# Designing a minibinder for a Fis-like protein

The target is a putative Fis-like DNA-binding protein from Gammaproteobacteria.

Target sequence: MAYPKPEALPMSYSQVIPLRIQVQLALQDYFRQLGEQAPANLYKLVMEEVEQPLLESAMRYTRGNQTRAAEILGINRSTLRKKLKHYHLE

Starting binder: MSAKEEKEKYLEIAEKYLEKFKKTKSMKDYYKYKRYLRYAAAAGGISLIELLGAPLSVVAKSKSQDLEKNGEEVLKWLRKQ

Folding the sequences together gives this model.
């Protein structure tokens, strides 16, 4: 099965705090721990953590239908295909 | 199967793909490691954002972006949760 289904999650405190605030807090902690070191590749590091599960979920929801997945994601099909190849999800 | 058993199942799979990535250097194996790490976290009640924070903390502390070393540290962190 290319897209295994995660088990159902109980309601958690993360569902009370908006996602955007949780990301902000994680990054504040990251910059605090980093100190005066120069960050590198931060955009890719953060975006891949979100993008991979987003694509996996869309593909599972559409049962592998790339056209439908692109529609619900709001991106064109060629863009979706490139991203799927990047994460080896096709 | 209990949540704890399910978490351990996915951790074992994640560890297998990390070890495979160490040998193959293929990003395919790395992204499979990430997938099963997320499944282990979900089974253990760990949110996606907590998983985002763990790699960020590991990268900050290690002073490197060595995917193999950092991947091992995130795996160890998740086992303790």
């Amino acid at each position: 099965m290319a897209y295994p289904k995660p088990e159902a999650l109980p309601m958690s405190y993360s569902q009370v705090i908006p996602l955007r605030i949780q990301v902000q807090l994680a990054l504040q902690d990251y910059f605090r721990q980093l100190g005066e070191q120069a960050p590198a590749n931060l955009y890719k590091l953060v975006m891949e953590e979100v993008e991979q599960p987003l694509l996996e979920s869309a593909m599972r929801y559409t049962r592998g239908n790339q056209t439908r997945a692109a529609e619900i994601l709001g991106i064109n099909r060629s863009t979706l295909r490139k991203k799927l190849k990047h994460y080896h999800l096709e | 199967m209990s949540a704890k058993e399910e978490k351990e199942k996915y951790l074992e799979i994640a560890e297998k793909y990390l070890e495979k990535f160490k040998k193959t250097k293929s990003m395919k194996d790395y992204y499979k490691y990430k997938r099963y790490l997320r499944y282990a976290a979900a089974a253990g009640g760990i949110s996606l954002i907590e998983l985002l924070g763990a790699p960020l903390s590991v990268v900050a502390k290690s002073k490197s972006q060595d995917l193999e070393k950092n991947g091992e540290e995130v795996l160890k962190w998740l086992r303790k949760q």

Every structure and binding outcome here is predicted by computation, and none is measured.

## The binder's second and third helices

Q: What happens when binder Lys34 goes to His and Gly53 to Tyr?

A: The variant is far less likely to bind than the start, by the model. Lys34 had formed a salt bridge with target Glu49, which a mostly neutral histidine would struggle to keep. Tyrosine also adds bulk where glycine had no lasting contact. No reliable complex emerges, so either could be responsible.

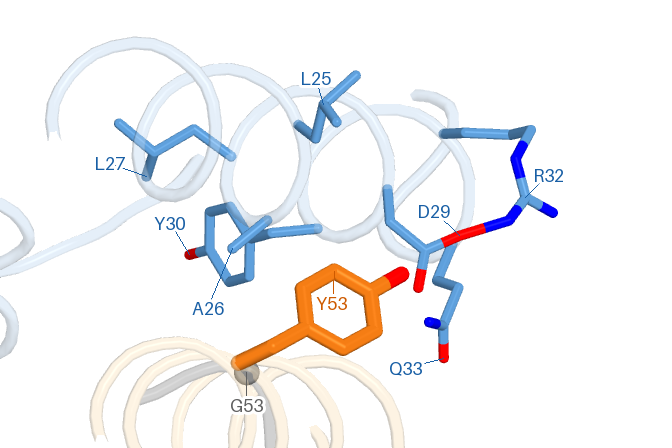
Gly53 to Tyr, overlaid on the earlier pose near target Ala26 and Tyr30, with the old side chain gray, the new orange and target residues blue. These views use one predicted model apiece and draw its polar contacts as dashes; the description keeps to bonds found in a majority of the models.

Q: How do Glu6 to Asp, Lys28 to Arg and Lys63 to Gly compare with the start?

A: Predicted binding is about the same, and the start is kept. Arg28 rests against target His88 as lysine did. Asp6 loses a marginal contact with target Glu7, and Gly63 only grazes target Gln37, suggesting that neither original side chain is essential.

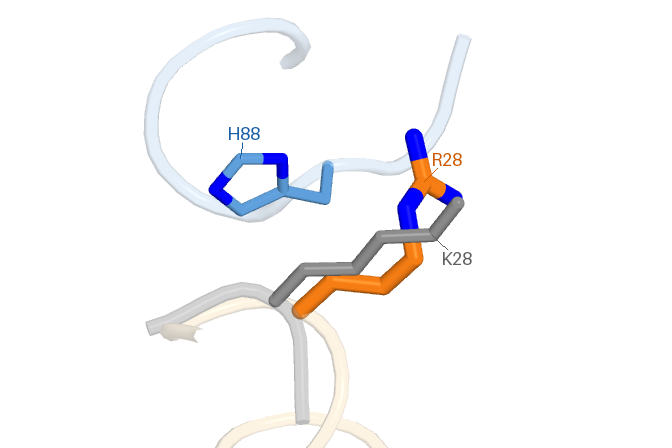
Lys28 to Arg beside target His88.

Q: What about Met27 to Val and Leu56 to Phe?

A: These replacements are expected to hurt, and the binder's placement becomes uncertain. Met27 only brushed target His88, whereas Leu56 nestled against target Ala26, Tyr30 and Leu45. A rigid ring may fit that hydrophobic patch poorly, though valine could also weaken the second helix.

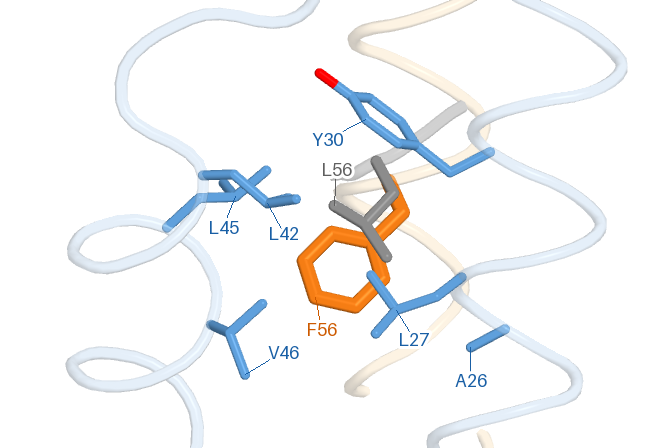
Leu56 to Phe among target Ala26, Tyr30 and Leu45.

Q: What follows from Lys28 to Met, Arg35 to Asn and Ala60 to Leu?

A: Binding is much less likely, by the model, with no dependable pose. Asparagine cannot preserve Arg35's salt bridge to target Glu56, and leucine may crowd alanine's place against target Tyr30, Gln33 and Leu34. Position 28 had met target His88, so all three replacements are suspects.

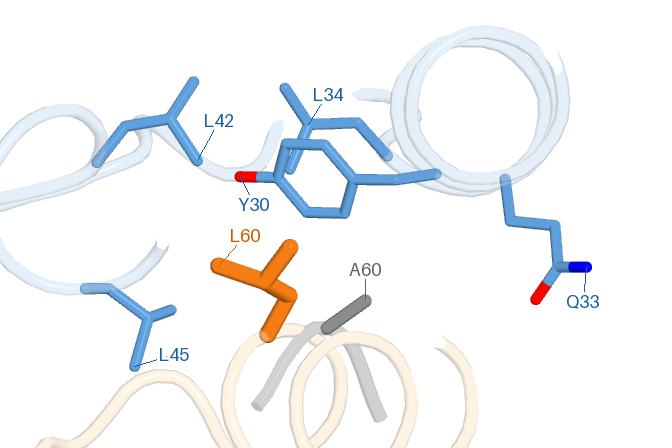
Ala60 to Leu near target Tyr30, Gln33 and Leu34.

Q: How does a variant with Tyr10 to Asp, Arg35 to Gln and Ser57 to Thr fare?

A: It is about as likely to bind, by the model, and is not kept. Gln35 still lies against target Glu56 without the salt bridge, suggesting that this charge is dispensable. Thr57 trades a hydrogen bond to target Gln33 for light contact with it and Asp29, while Asp10 loses a faint contact with target Lys5.

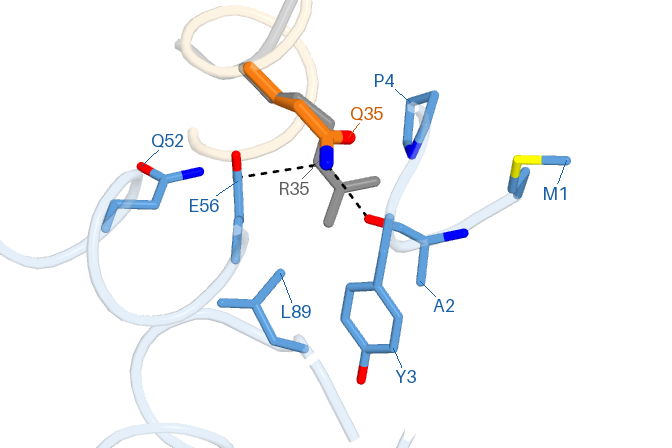
Arg35 to Gln near target Gln52 and Glu56.

Q: What do Lys34 to Glu, Leu48 to Trp and Ile49 to Asn do?

A: They are expected to hurt badly, leaving no convincing complex. Glu34 would put negative charge beside target Glu49. Asn49 makes a side chain polar where it met target Leu19 and Gln22, and Trp48 enlarges one that skimmed target Glu49 and Pro53. Repulsion is plausible but not isolated.

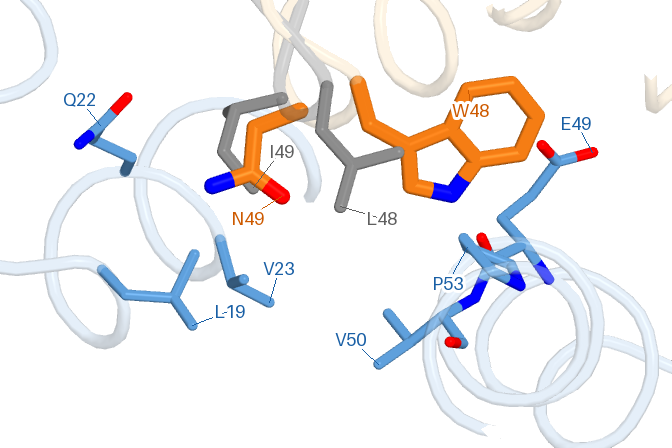
Ile49 to Asn and Leu48 to Trp, overlaid on the earlier pose near target Leu19, Gln22 and Val50.

Q: And Tyr31 to Trp, Lys34 to Leu and Lys61 to His?

A: This variant is far less likely to bind, by the model, and cannot be placed reliably. Tyr31 had hydrogen-bonded to target Glu48 and His86 while lying against Gln52 and Tyr87. Tryptophan lacks its hydroxyl, and Leu34 cannot form a salt bridge with target Glu49. Lys61 hardly reached target Gln33, making it a weaker suspect.

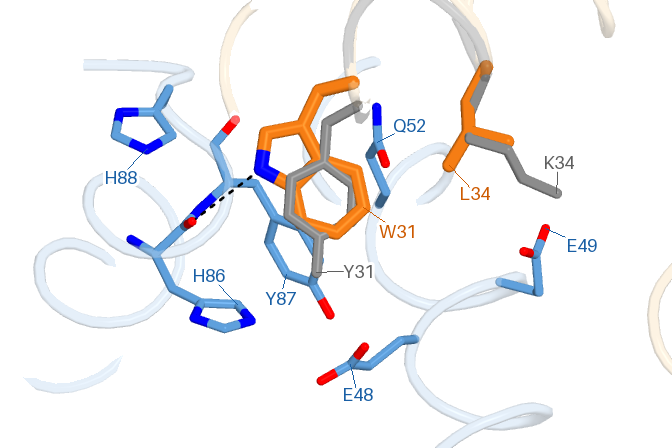
Tyr31 to Trp and Lys34 to Leu near target Glu48, Glu49 and His86.

Q: What comes of Glu6 to Leu, Arg38 to Lys and Leu52 to Phe?

A: The combination is expected to hurt, and its pose is uncertain. Glu6 was peripheral, but Arg38 lay across target Gln52 and Pro53 and paired with Glu56. Lysine keeps the charge without arginine's broad, flat tip. Phenylalanine may also be too bulky where Leu52 met target Glu49.

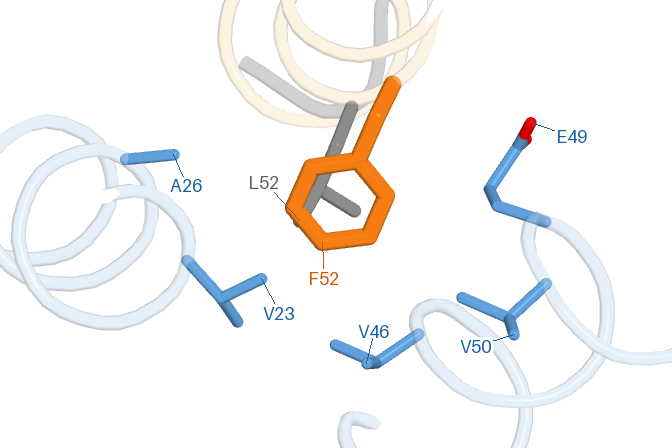
Leu52 to Phe near target Val46, Glu49 and Val50.

## The rim of the interface

Q: What is the effect of Tyr39 to Phe, Ile49 to Met and Lys63 to Gln?

A: Little change in binding is expected, so the start remains the best design so far. Phe39 loses contact with target Pro6, Met49 exchanges target Leu19 for Leu25 while retaining Gln22, and Gln63 adds a hydrogen bond to target Gln37. Gains and losses may cancel, or each may matter little.

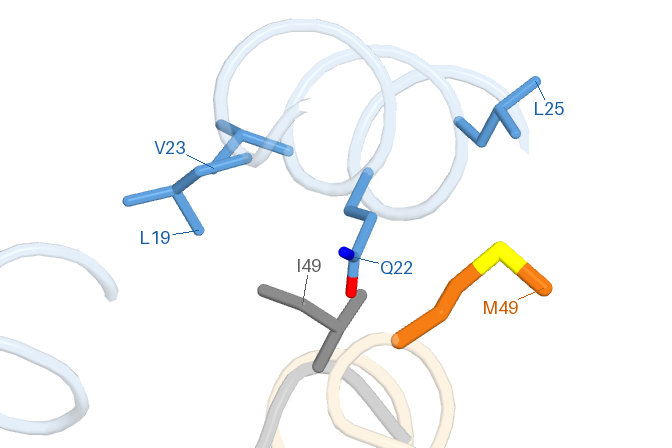
Ile49 to Met near target Leu19, Gln22 and Leu25.

Q: What is the effect of Tyr39 to Trp, Ile49 to Val and Lys63 to Ser?

A: The variant is more likely to bind, by the model, and becomes the best design so far, carrying all three replacements forward. Trp39 lightly touches target Pro4, Pro6 and Arg60. Val49 keeps target Gln22 but loses Leu19, and Ser63 stays against target Gln37, adding a backbone hydrogen bond. These modest shifts do not clearly explain the gain.

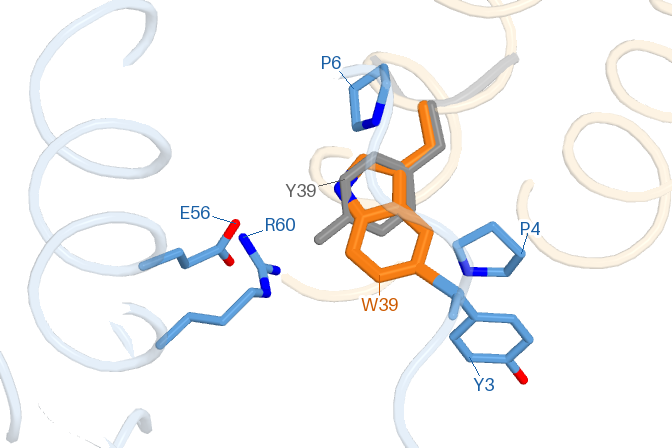
Tyr39 to Trp near target Pro4, Pro6 and Arg60.

## Around target Glu48, Glu49 and His86

Q: On this new background, what do Lys9 to Glu and Tyr31 to Phe do?

A: They are expected to hurt greatly, and no trustworthy pose remains. Phenylalanine keeps the ring but lacks the hydroxyl for hydrogen bonding to target Glu48 and His86. Since Lys9 had no consistent target contact, that loss is the likelier cause, although the charge reversal could affect the binder itself.

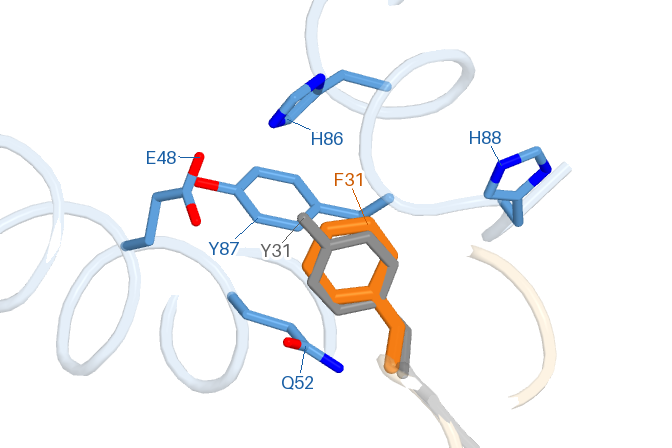
Tyr31 to Phe near target Glu48 and His86.

Q: How about Lys34 to Asp and Leu56 to Arg?

A: By the model, binding is far less likely, with no well-defined complex. Asp34 would face the like charge of target Glu49, while Arg56 would bring charge against target Tyr30 and Leu45. Either repulsion or the cost of burying a charge could account for this.

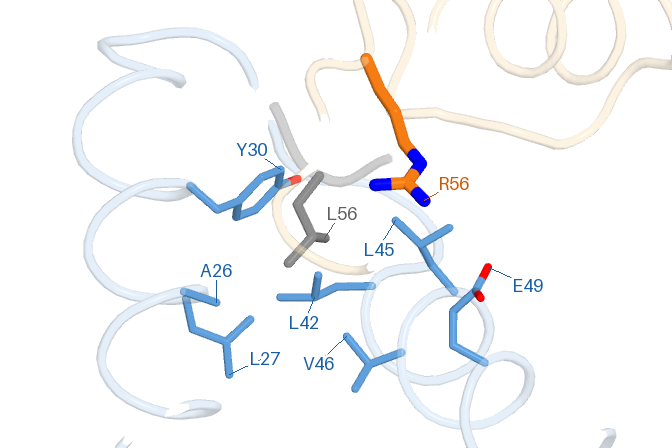
Leu56 to Arg, overlaid on the earlier pose near target Tyr30 and Leu45.

Q: Where do Tyr31 to Gln, Arg38 to His and Val49 to Ala lead?

A: They are expected to hurt severely, leaving the pose unresolved. Glutamine can hydrogen-bond but has no ring to lay against target His86 and Tyr87. Histidine shortens the reach toward target Gln52 and Pro53, and alanine offers target Gln22 less surface. Lost packing is a reasonable inference.

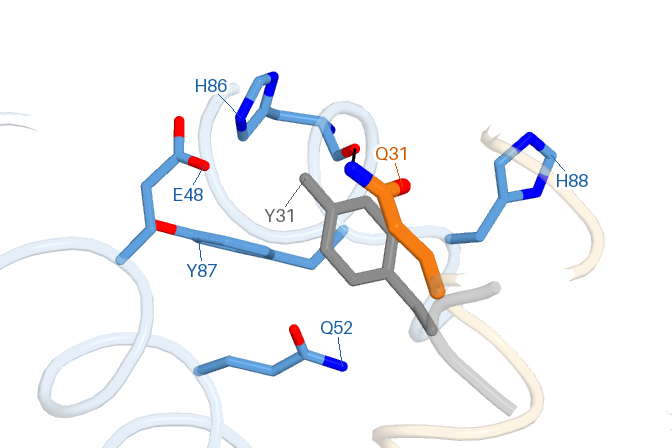
Tyr31 to Gln near target Glu48, His86 and Tyr87.

Q: What changes with Ile13 to Leu and Lys34 to Arg?

A: Predicted binding stays about level, and the variant is set aside. Arg34 preserves the salt bridge to target Glu49, consistent with a preference for positive charge here. Position 13 has no regular target contact either way, and elsewhere binder Ala60 loses its packing against target Gln33.

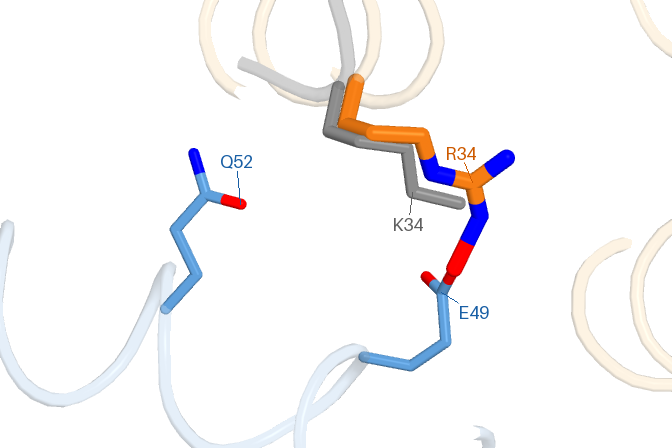
Lys34 to Arg near target Glu49 and Gln52.

Q: What results from Lys28 to Val and Leu48 to Glu?

A: The variant is much less likely to bind, by the model, and finds no secure placement. Valine may be too short to reach target His88 as lysine and arginine do. Leu48 only grazed target Glu49, but glutamate there could repel it.

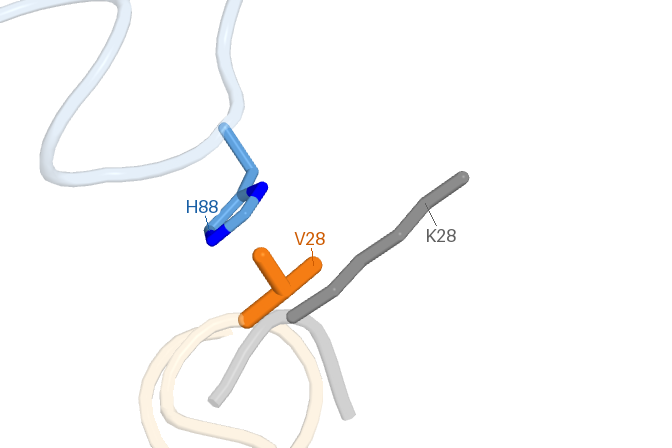
Lys28 to Val, overlaid on the earlier pose beside target His88.

Q: How do Tyr31 to Phe, Arg38 to Lys and Val49 to Ile perform?

A: They are expected to hurt sharply, with no reliable pose. Ile49 merely restores the starting residue. Suspicion therefore falls on the missing hydroxyl beside target Glu48 and His86, and on lysine replacing arginine along target Gln52 and Pro53. Similar side chains need not be interchangeable.

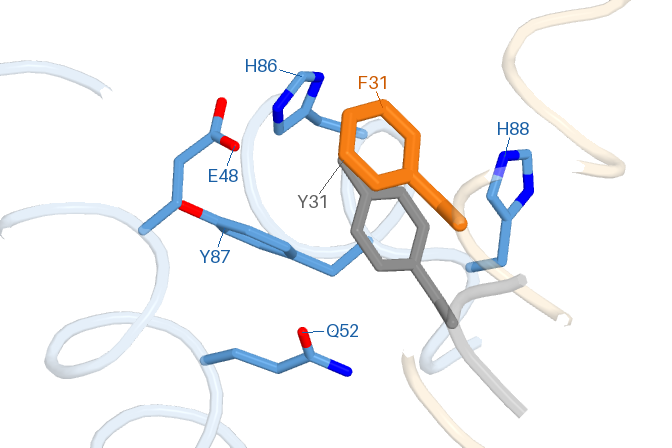
Tyr31 to Phe among target Glu48, Gln52 and His86.

Q: What about Lys9 to Thr, Tyr31 to Asp and Arg38 to Tyr?

A: Binding is far less likely, by the model, and the complex is ill-defined. Asp31 removes the ring and brings negative charge toward target Glu48, while Tyr38 removes positive charge near target Gln52 and Pro53. Both probably suit this acidic helix poorly. Lys9 had no persistent contact to lose.

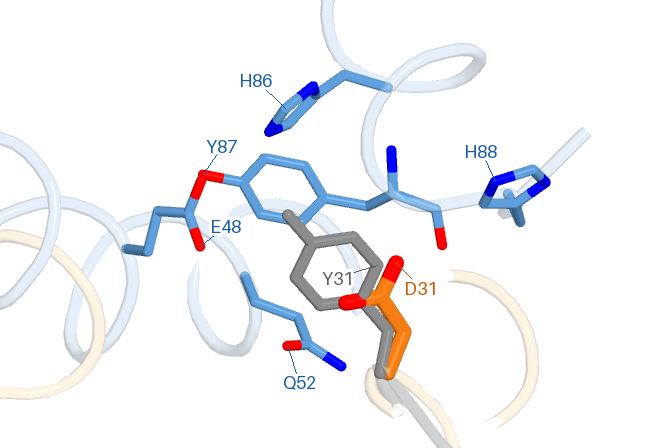
Tyr31 to Asp, overlaid on the earlier pose near target Glu48 and His86.

Q: And Tyr31 to Met with Ser62 to Leu?

A: This pair is expected to hurt a great deal, giving no credible pose. Methionine offers hydrophobic surface but cannot reproduce tyrosine's hydrogen bonds to target Glu48 and His86. Ser62 only brushed target Gln37, though leucine might disturb the binder's loop.

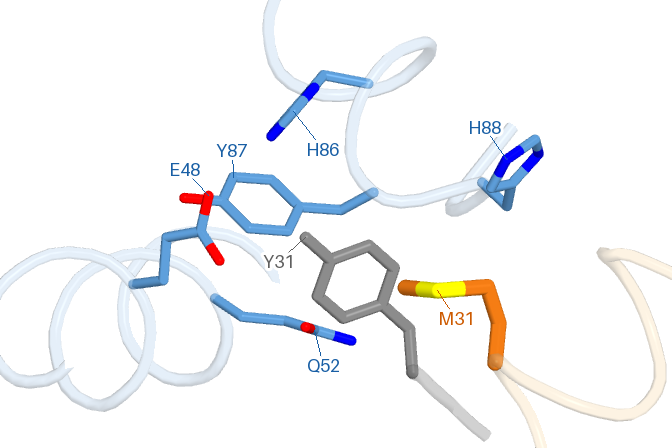
Tyr31 to Met near target Glu48, His86 and Tyr87.

## The third helix at target Gln33 and Glu49

Q: What happens with Pro55 to Ile and Ser57 to Asn?

A: The variant is far more likely to bind, by the model, and both replacements are kept. Ile55 packs against target Glu49 and Asn57 hydrogen-bonds to target Gln33, where their predecessors made only glancing contact. Binder Arg38, Leu48 and Val49 also gain packing against target Glu49, Val50 and Leu19, respectively. Removing proline may let the third helix settle more closely, but neither replacement is tested alone.

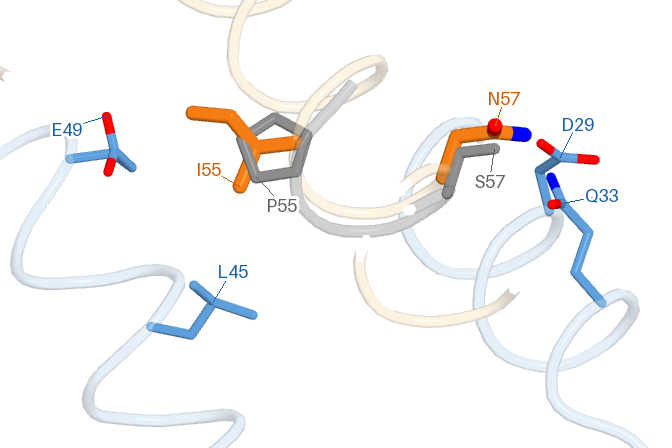
Ser57 to Asn and Pro55 to Ile near target Gln33 and Glu49.

## The whole interface

The best design overall carries Tyr39 to Trp, Ile49 to Val, Pro55 to Ile, Ser57 to Asn and Lys63 to Ser. By the model, it is far more likely to bind than the start, and its interface is predicted with confidence.

Final binder: MSAKEEKEKYLEIAEKYLEKFKKTKSMKDYYKYKRYLRWAAAAGGISLVELLGAILNVVAKSSSQDLEKNGEEVLKWLRKQ

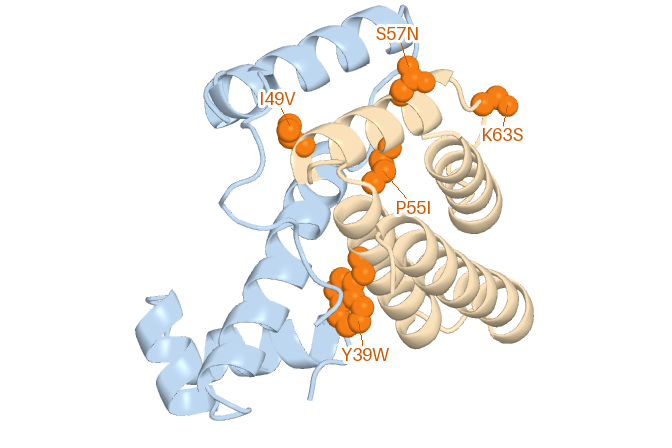
The final complex, with the target pale blue, the binder pale orange and side chains that differ from the start as orange spheres.

Because replacements always come in groups, preferences at single positions are inferences. On the binder's second helix, the predictions favor Tyr31, with its ring and hydroxyl against target Glu48 and His86. They also favor lysine or arginine at 34 for target Glu49, either of those at 28 for target His88, and Arg38 along target Glu49, Gln52 and Pro53.

On the third helix, they favor aliphatic side chains at 48, 49, 52, 55, 56 and 59, covering a surface that includes target Leu19, Val23, Tyr30, Leu45, Val46 and Val50. Small Ala60 sits against target Tyr30 and Leu34, and polar Asn57 pairs with target Gln33. Binder positions 35, 39, 49 and 63 accept some variety.

The predictions argue against replacing binder Tyr31, placing acidic residues at 34 or 48, putting charge or a ring at 56, and adding bulk at 52, 53 or 60.